Side-chain swaps in a minibinder against a phage terminase small subunit

An extended stretch of protein poses two chemical problems for a binder: its backbone amides and carbonyls need hydrogen-bond partners, and its hydrophobic side chains need cover. The site considered here, on a P27 family phage terminase small subunit from Vibrionaceae, places such a stretch beside helices bearing aromatic and charged residues. The binder is a 72-residue miniprotein. All structures and effects described come from prediction, and real binding may differ.

Target sequence: MSQITLSVLLSEKEYKKFLYFKDIIELERELHPTDFDCLAMMITQMSIYEDARKSIQNDGAIIYSTSKYGQQIPKANPSNEVASKANTAIKGYLEQLLLTPKAKAAINKAMSEKPEEEEDPLTIALKQRASRKLN

Starting binder: GPDDDEFTEEQQEDLVQRVIDRVSADYPNDQLVLIRFVSDDGNLVIVVTIFDDDGNRTTITYTFPPADDDDQ

Computed backbone of the complex, before any changes:
Amino acid sequence: MSQITLSVLLSEKEYKKFLYFKDIIELERELHPTDFDCLAMMITQMSIYEDARKSIQNDGAIIYSTSKYGQQIPKANPSNEVASKANTAIKGYLEQLLLTPKAKAAINKAMSEKPEEEEDPLTIALKQRASRKLN
Amino acid sequence: GPDDDEFTEEQQEDLVQRVIDRVSADYPNDQLVLIRFVSDDGNLVIVVTIFDDDGNRTTITYTFPPADDDDQ
């Protein structure tokens, strides 16, 4: 019986990031199943971090909740703690990937960059190879 | 309508399990990593990476269109 290592749900944007970071890392070393898991988990944490940052920018550092008695209660935006925990998790996954300083710098730079690309030549090539290999 | 075309979590998990069952039958001794996402077109895409003992890596992609709203 085969062993299933991980089944991971990503968004399409996250999968494009996964392929991009995978290509960066593969310039320097081979990836194993646990590396795929680690990279995918790191990318989900990056999305959580981005969402938390947007919440802070949109809602401010102080937010208000309503108690069960109807009172408005001010508190620190919980997104600060979400961002901090996500950042810690990202650092942990990055260390597990065992990257050279050059690869780590490339990943950190890519994390700071803006937005997606539309077409990905690698994805197109993978689909073409899979189709032809069946016959 | 457009809102009715999305995959539910139950539908996704069922399709993932069917893909696992099929790939496991074809690659009984290999390690599998599955990554899934829903594309902008609403298709469920399941990407299976198969790692064998010889260091070879094979990637298989399954694409499932969303169900019709009349055939739920």

At the start, the binder's first strand pairs with the target's N-terminal segment through the backbone of L32, L34 and R36. Binder I35, F37 and V47 gather around target Y15, while V33, T49 and F51 meet target F36. The binder's helix rests I20 on target I4, and its third strand offers R57 to target E26. Each design is made from, and compared with, the best so far, called the template. Swaps always refer to binder residues.

With V16F/I20K/F37I, the binder is expected to bind much less tightly. The model cannot place it with confidence, so only the old contacts are known. In the helix, V16 grazes target S7 and I20 lies on target I4; in the first strand, F37 spans target S11, E12 and Y15. A charge beside a hydrophobic partner and the loss of a broad ring are both plausible costs. The starting binder remains the template.

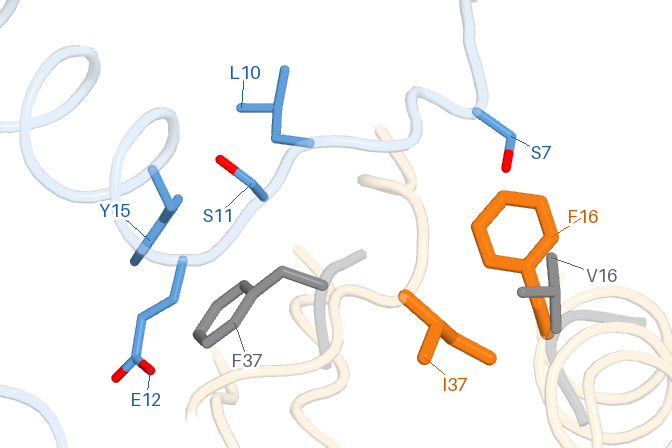
F37I and V16F laid onto the template's pose near target S7, L10, S11, E12 and Y15, with old side chains gray, new ones orange and target residues blue. Here and below, any dashes link polar atoms that lie close in one sampled model; the text follows the consensus of the predictions, so the two can differ.

Here V16Q/V47F/R57F is predicted to lower binding sharply, with no reliable placement, and the template stands. V16 becomes polar, and the second-strand V47, which touches target Y15, becomes far bulkier. R57 lies against target F36 and forms a salt bridge with target E26. Phenylalanine would remove its possible repulsion from target K22, but also the bridge.

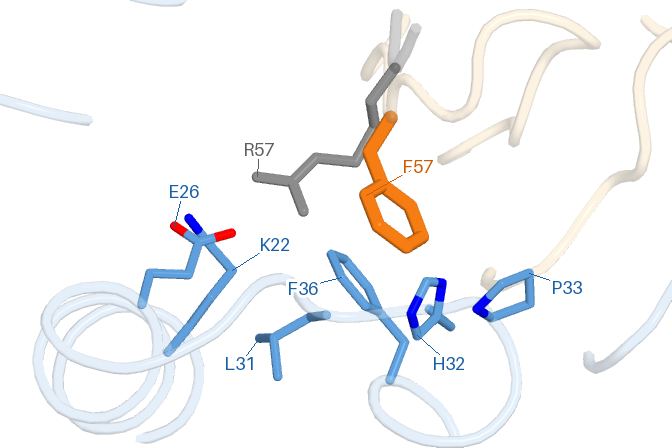
R57F laid onto the template's pose near target K22, E26, H32, P33 and F36.

Predicted affinity following L32T/I35V/F51L, with the template as reference, decreases greatly, and the swaps are dropped. No dependable complex emerges. In the template, L32 covers target I4, I35 meets target L10, Y15 and F18, and F51 meets target H32, P33 and F36. Each replacement is smaller, so the combination may leave too little hydrophobic surface buried.

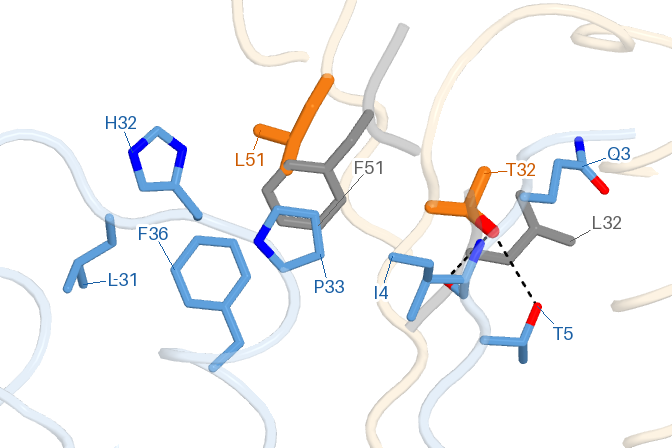
L32T and F51L near target Q3, I4, T5, H32, P33 and F36.

With I35T/R57P/D69A, binding is expected to be far weaker, the pose is undetermined, and the template is kept. Threonine brings a hydroxyl into the hydrophobic surroundings of I35, while D69, in a loop, has no lasting contact to lose. Proline at 57 cannot reach target E26 with a charge and may distort the third strand, although its share of the loss is unknown.

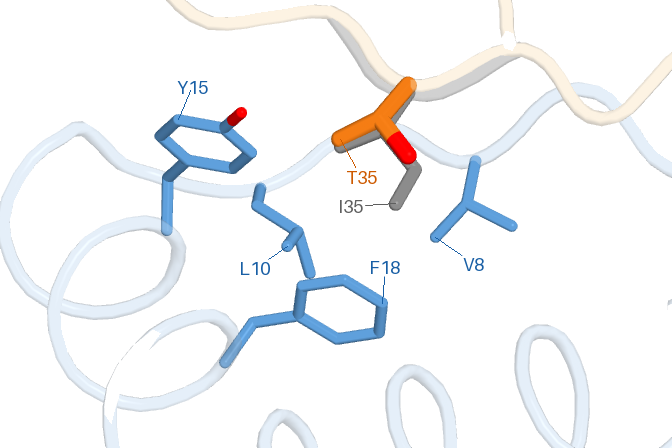
I35T laid onto the template's pose near target V8, L10, Y15 and F18.

Here V16H/F51M/R57E lowers predicted binding steeply and is set aside, again without a trustworthy pose. Histidine puts a polar ring where V16 skims target S7, and methionine removes the ring that F51 lays against target P33 and F36. Glutamate at 57 might suit target K22, but it would face a like charge in target E26.

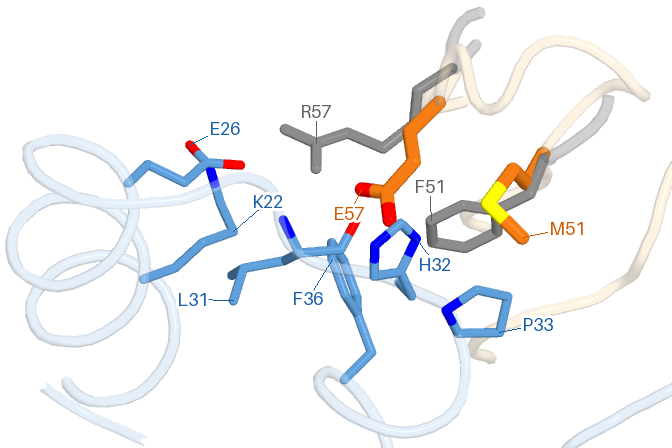
R57E and F51M laid onto the template's pose near target K22, E26, P33 and F36.

Affinity following I35T/R36P/F37Y is predicted to increase greatly, and this design becomes the template. All three swaps lie in the first strand, and the binder shifts on the target. T35 keeps target Y15 and trades L10 and F18 for L6. R36 had hydrogen-bonded to the backbone of target V8 and L10; P36, lacking an amide hydrogen, keeps the bond to L10 and nestles against target T5, L6 and L9. Y37 adds target L10 to the contacts made by phenylalanine.

Elsewhere, binder L34 releases target S7 and V8, and F51 leaves target H32, but the helix finds new partners, with Q12, V16 and I20 on target L9, T5 and Q3 respectively. Proline may favor this rearranged pairing by presenting a compact nonpolar ring to the target's leucines, though no swap is isolated. I35T also appears in an earlier unfavorable design, so its company evidently matters.

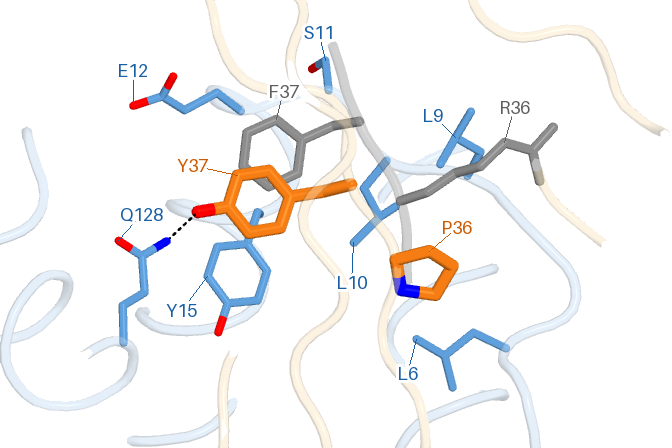
F37Y and R36P near target L6, L9, L10, S11, E12 and Y15.

With Q12M/Q31T/D69A, the binder is expected to bind much more weakly, and the template is unchanged. The model settles on no pose. Q12 touches target L9, a reasonable neighbor for methionine, and D69 remains away from the interface. Q31, at the start of the first strand, hydrogen-bonds to target S2 and touches target P33, a span that the shorter threonine may not manage.

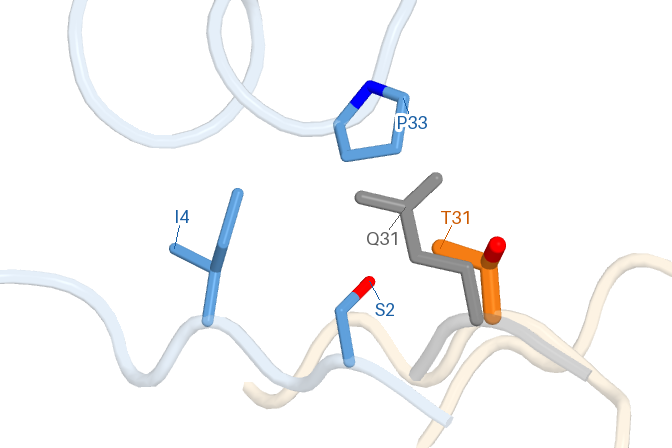
Q31T laid onto the template's pose near target S2, I4 and P33.

Here T58R/T59E/Y62F keeps predicted binding about steady and is not adopted. All three positions are in the third strand. Position 58 has no persistent partner before or after, position 59 loses a faint touch on target A130, and F62 gives up the contacts of Y62 with target R132 and L134. These contacts with the target's C-terminal tail therefore seem to contribute little.

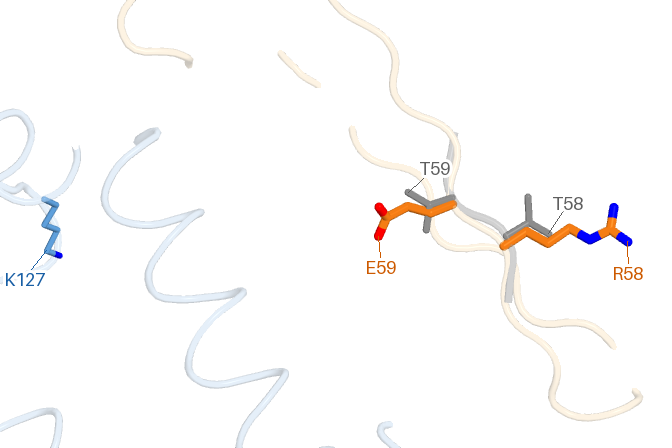
T59E and T58R near target K127.

Computed affinity following P36I/T49V/T61S decreases markedly, so the template stays. I36 retains target L6 and L9 and the backbone bond to L10, but loses T5. V49 meets target F36 as threonine did, and S61 loses a backbone bond to target R132. The binder moves, giving up the helix contacts with target L9, T5 and Q3, while I20 returns to target I4 and the following loop bonds to target S2. Proline's rigidity may matter more than hydrophobicity alone.

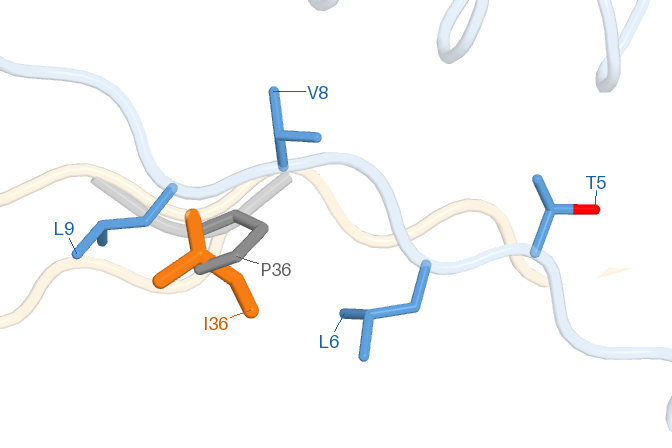
P36I near target T5, L6, V8 and L9.

With L34F/V45T/F64M, the expected binding is far less tight, and the swaps are discarded. F34 preserves leucine's backbone bonds to target I4 and L6 and its contact with target T5. Position 45 stays off the interface, and M64 loses target L134. The pose shifts, however, and the helix again loses target L9, T5 and Q3. The rigid ring at 34 may crowd the helix, or the polar T45 may unsettle the binder's second strand.

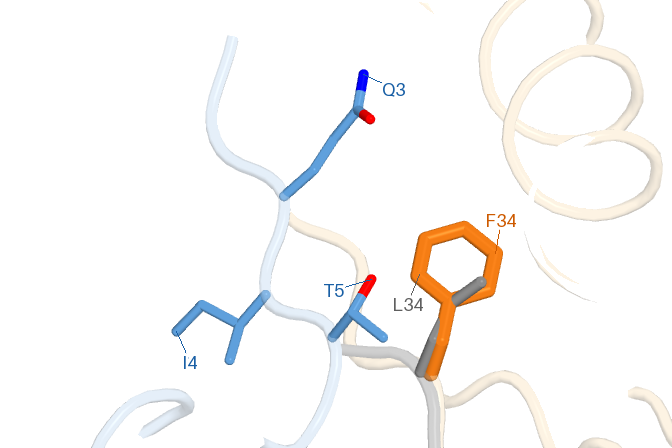
L34F near target Q3, I4 and T5.

Here R18W/L32N/V38Y is predicted to weaken binding greatly, leaving the template in place. W18, in the helix, loses only a marginal approach to the target's tail. L32 had paired with the backbone of target S2 and I4, whereas N32 merely brushes target Q3 and I4, and binder Q31 loses its bond to target S2. Y38 keeps its backbone bonds to target L10 and E12 but leaves target L9. Asparagine favors strands poorly, which may explain the frayed pairing.

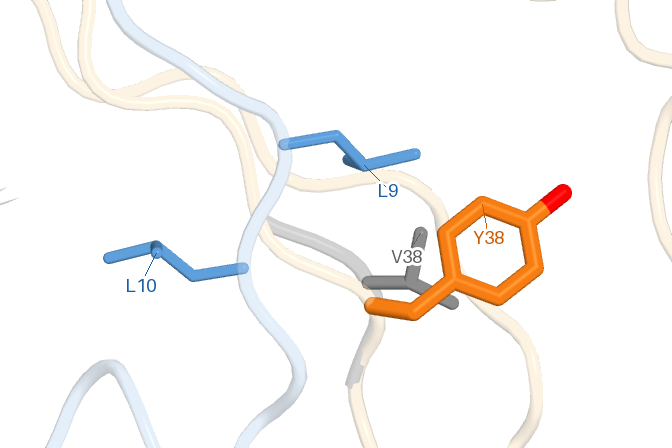
V38Y near target L9 and L10.

Affinity following V19G/R22Y/Y62E is expected to fall far below that of the template, which is retained. All three positions lose target L134, and 22 and 62 also move away from target R132. The helix adjusts, with I20 replacing V16 on target T5 and S24 bonding to target Q3. Since Y62F shed tail contacts without evident cost, the interface explains this result poorly; glycine may instead destabilize the binder's helix.

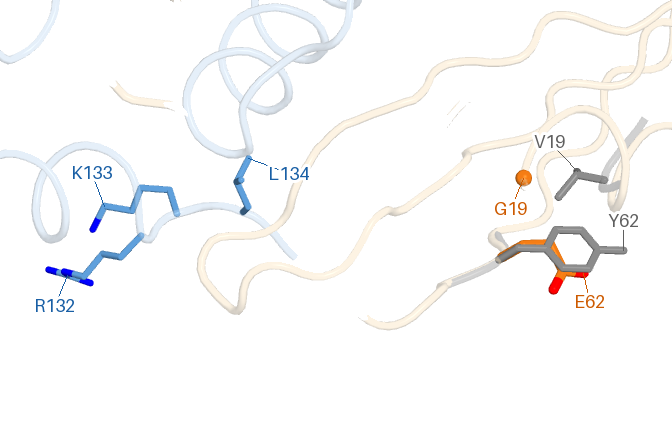
Y62E and V19G near target R132, K133 and L134.

With Q12M/V16I/V38L, the binder is expected to bind more tightly, and this design takes over as the template. M12 stays on target L9, as does L38, which keeps the backbone bonds to target L10 and E12. I16 moves from target T5 to the more hydrophobic L6. As the pose shifts, binder I20 moves from target Q3 to I4, and P28 and D30 gain backbone bonds to target S2 and Q3, while Q31 and L32 give up their bonds to S2. Aliphatic side chains now cover target I4, L6 and L9, a plausible source of the gain. No swap earns the credit alone, and Q12M has also appeared in a design that fared badly.

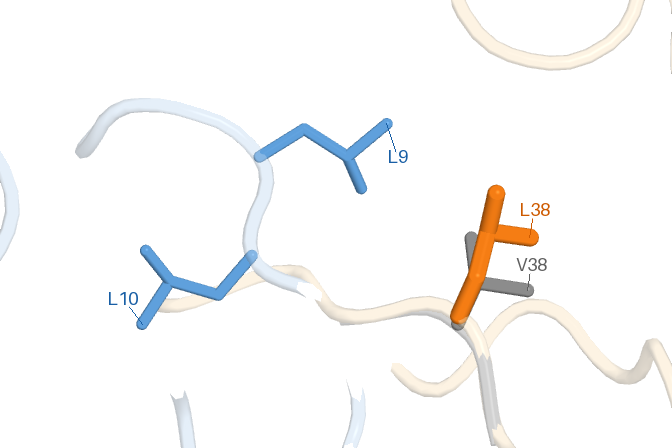
V38L near target L9 and L10.

Here S24G/L32Y/P36V cuts predicted binding substantially and is not carried forward. G24, in the helix, loses serine's hydrogen bond to target S2. Y32 only skims target M1 through I4, where leucine paired with target Q3 and T5, and the neighboring binder residues P28, D30 and Q31 lose hydrogen bonds too. V36 keeps most of proline's contacts but not target S7. The bulky tyrosine may pry open the end of the paired strands.

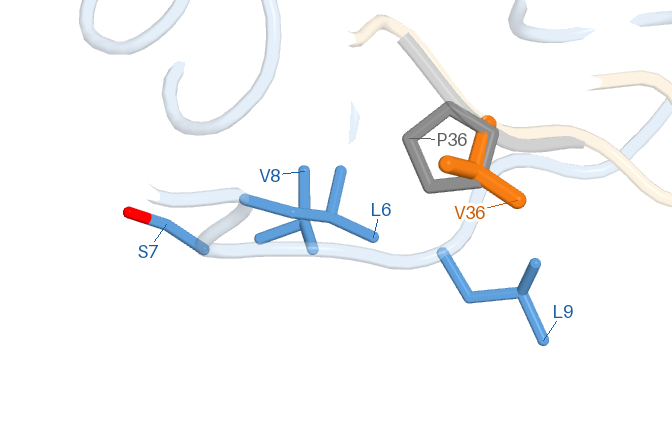
P36V near target L6, S7, V8 and L9.

Predicted affinity following Y27S/T35W/D40N decreases steeply, with no credible pose, and the template holds. Y27, in a loop, hardly reaches target S2. D40 lies against target E12 and bonds to it through the backbone, so asparagine could in principle relieve their like charges. T35 fits against target Y15 and F18, where tryptophan is probably too large.

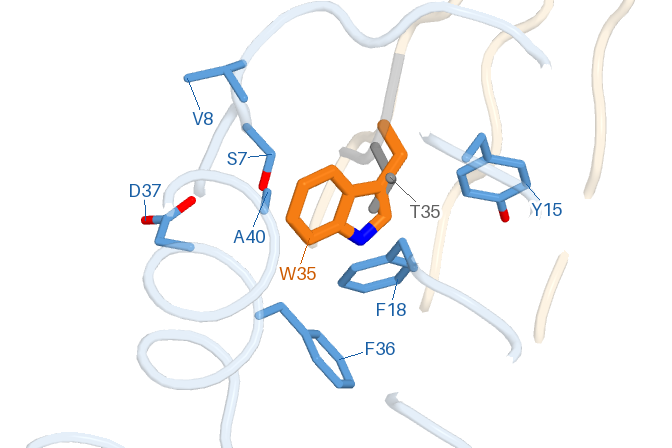
T35W near target S7, V8, Y15, F18 and F36.

With I16E/S24Q/S39M, much weaker binding is expected, and the swaps are rejected. The binder's placement is uncertain. Glutamate would set a charge where I16 covers target L6, and glutamine may overshoot the short hydrogen bond from S24 to target S2. S39, in the first strand, has only a glancing contact with target E12.

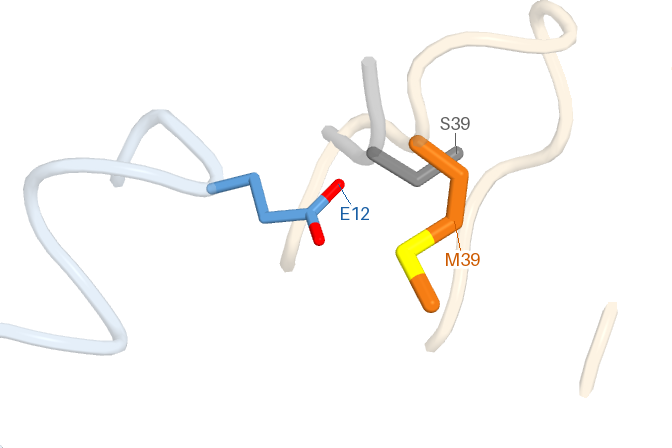
S39M laid onto the template's pose near target E12.

Here Y27L/D30H/L34M leaves predicted binding essentially level, and the template is not replaced. L27 and H30 gain backbone-mediated bonds to target S2, and H30 keeps the pairing with target Q3. M34 retains the backbone bonds to target T5 and S7 and the contact with L6, while also reaching I4. Binder N29 gains bonds to target M1 and S2 as P28 loses them, and T35 leaves target F18. The gains and losses appear to cancel, with flexible methionine tolerated in place of leucine.

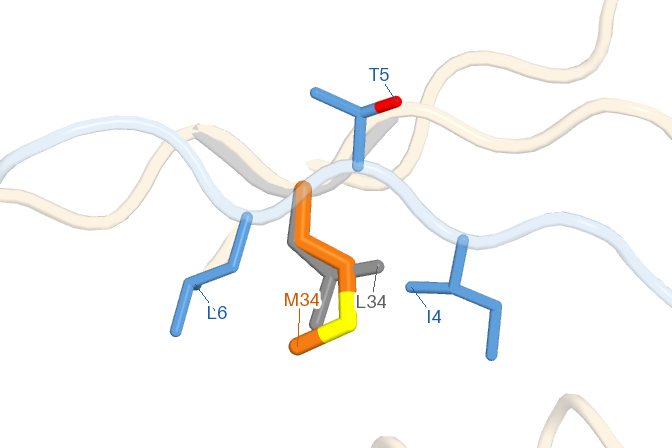
L34M near target I4, T5 and L6.

Computed affinity following L32I/L34V/Y37M drops far below the template's, and the design is set aside. I32 and V34 keep their backbone pairing and their contacts with target I4 and L6, although I32 loses target S2. M37 holds target E12 and Y15 but not L10 or S11. Binder T35 trades target F18 for S7, which P36 loses. Intact pairing thus seems insufficient when side-chain coverage thins.

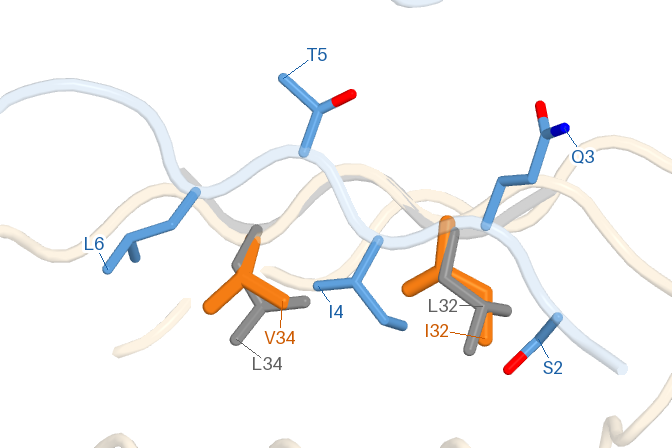
L32I and L34V near target S2, Q3, I4, T5 and L6.

With L32E/Y37R/R57L, the binder is expected to bind far less tightly, and the template survives. No pose is assigned with confidence. Glutamate brings a charge to where L32 covers target I4, and leucine removes the salt bridge from R57 to target E26. Arginine at 37 might pair with target E12, but it gives up the ring that spans target L10 through Y15.

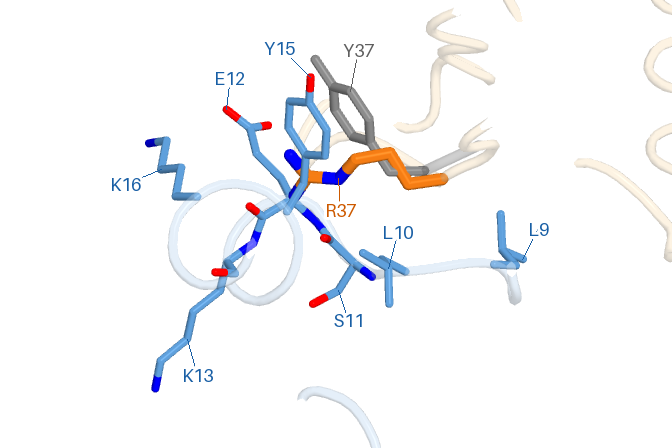
Y37R laid onto the template's pose near target L10, S11, E12, K13, Y15 and K16.

The best design overall combines I35T/R36P/F37Y with Q12M/V16I/V38L. It is predicted to bind far better than the start, with a confidently modelled interface.

Final binder: GPDDDEFTEEQMEDLIQRVIDRVSADYPNDQLVLTPYLSDDGNLVIVVTIFDDDGNRTTITYTFPPADDDDQ

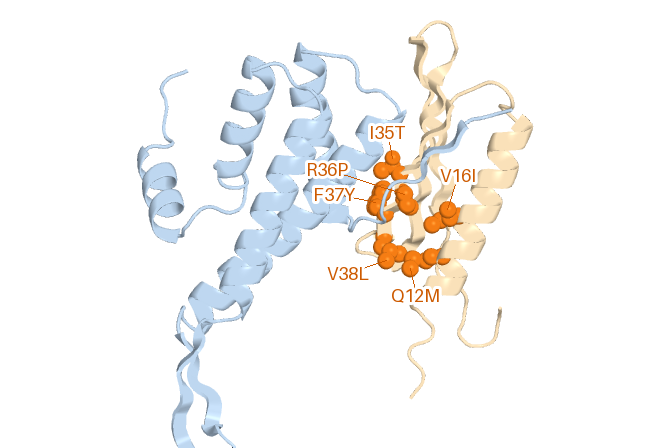
The final complex, with the target pale blue, the binder pale orange and side chains that differ from the start as orange spheres.

The predictions favor a binder that pairs its backbone with the target from M1 to E12 and covers target I4, L6 and L9 with aliphatic side chains. On the binder, this means leucine at 32 and 38, leucine or methionine at 34 and proline at 36, backed by M12, I16 and I20 in the helix. Target Y15 and F18 are best met by a small side chain at 35, with tyrosine at 37 beside Y15. Binder V33, T49 and F51 face target F36, while S24, Q31 and R57 supply polar contacts with target S2, Q3 and E26.

The predictions disfavor charges at binder positions 16, 20 and 32, bulky rings at 32, 34, 35 and 38, and the loss of P36, R57 or the aromatic ring at 37. They offer little reason to pursue the target's C-terminal tail. Because every design changes several residues together, these preferences are inferences from combinations of swaps.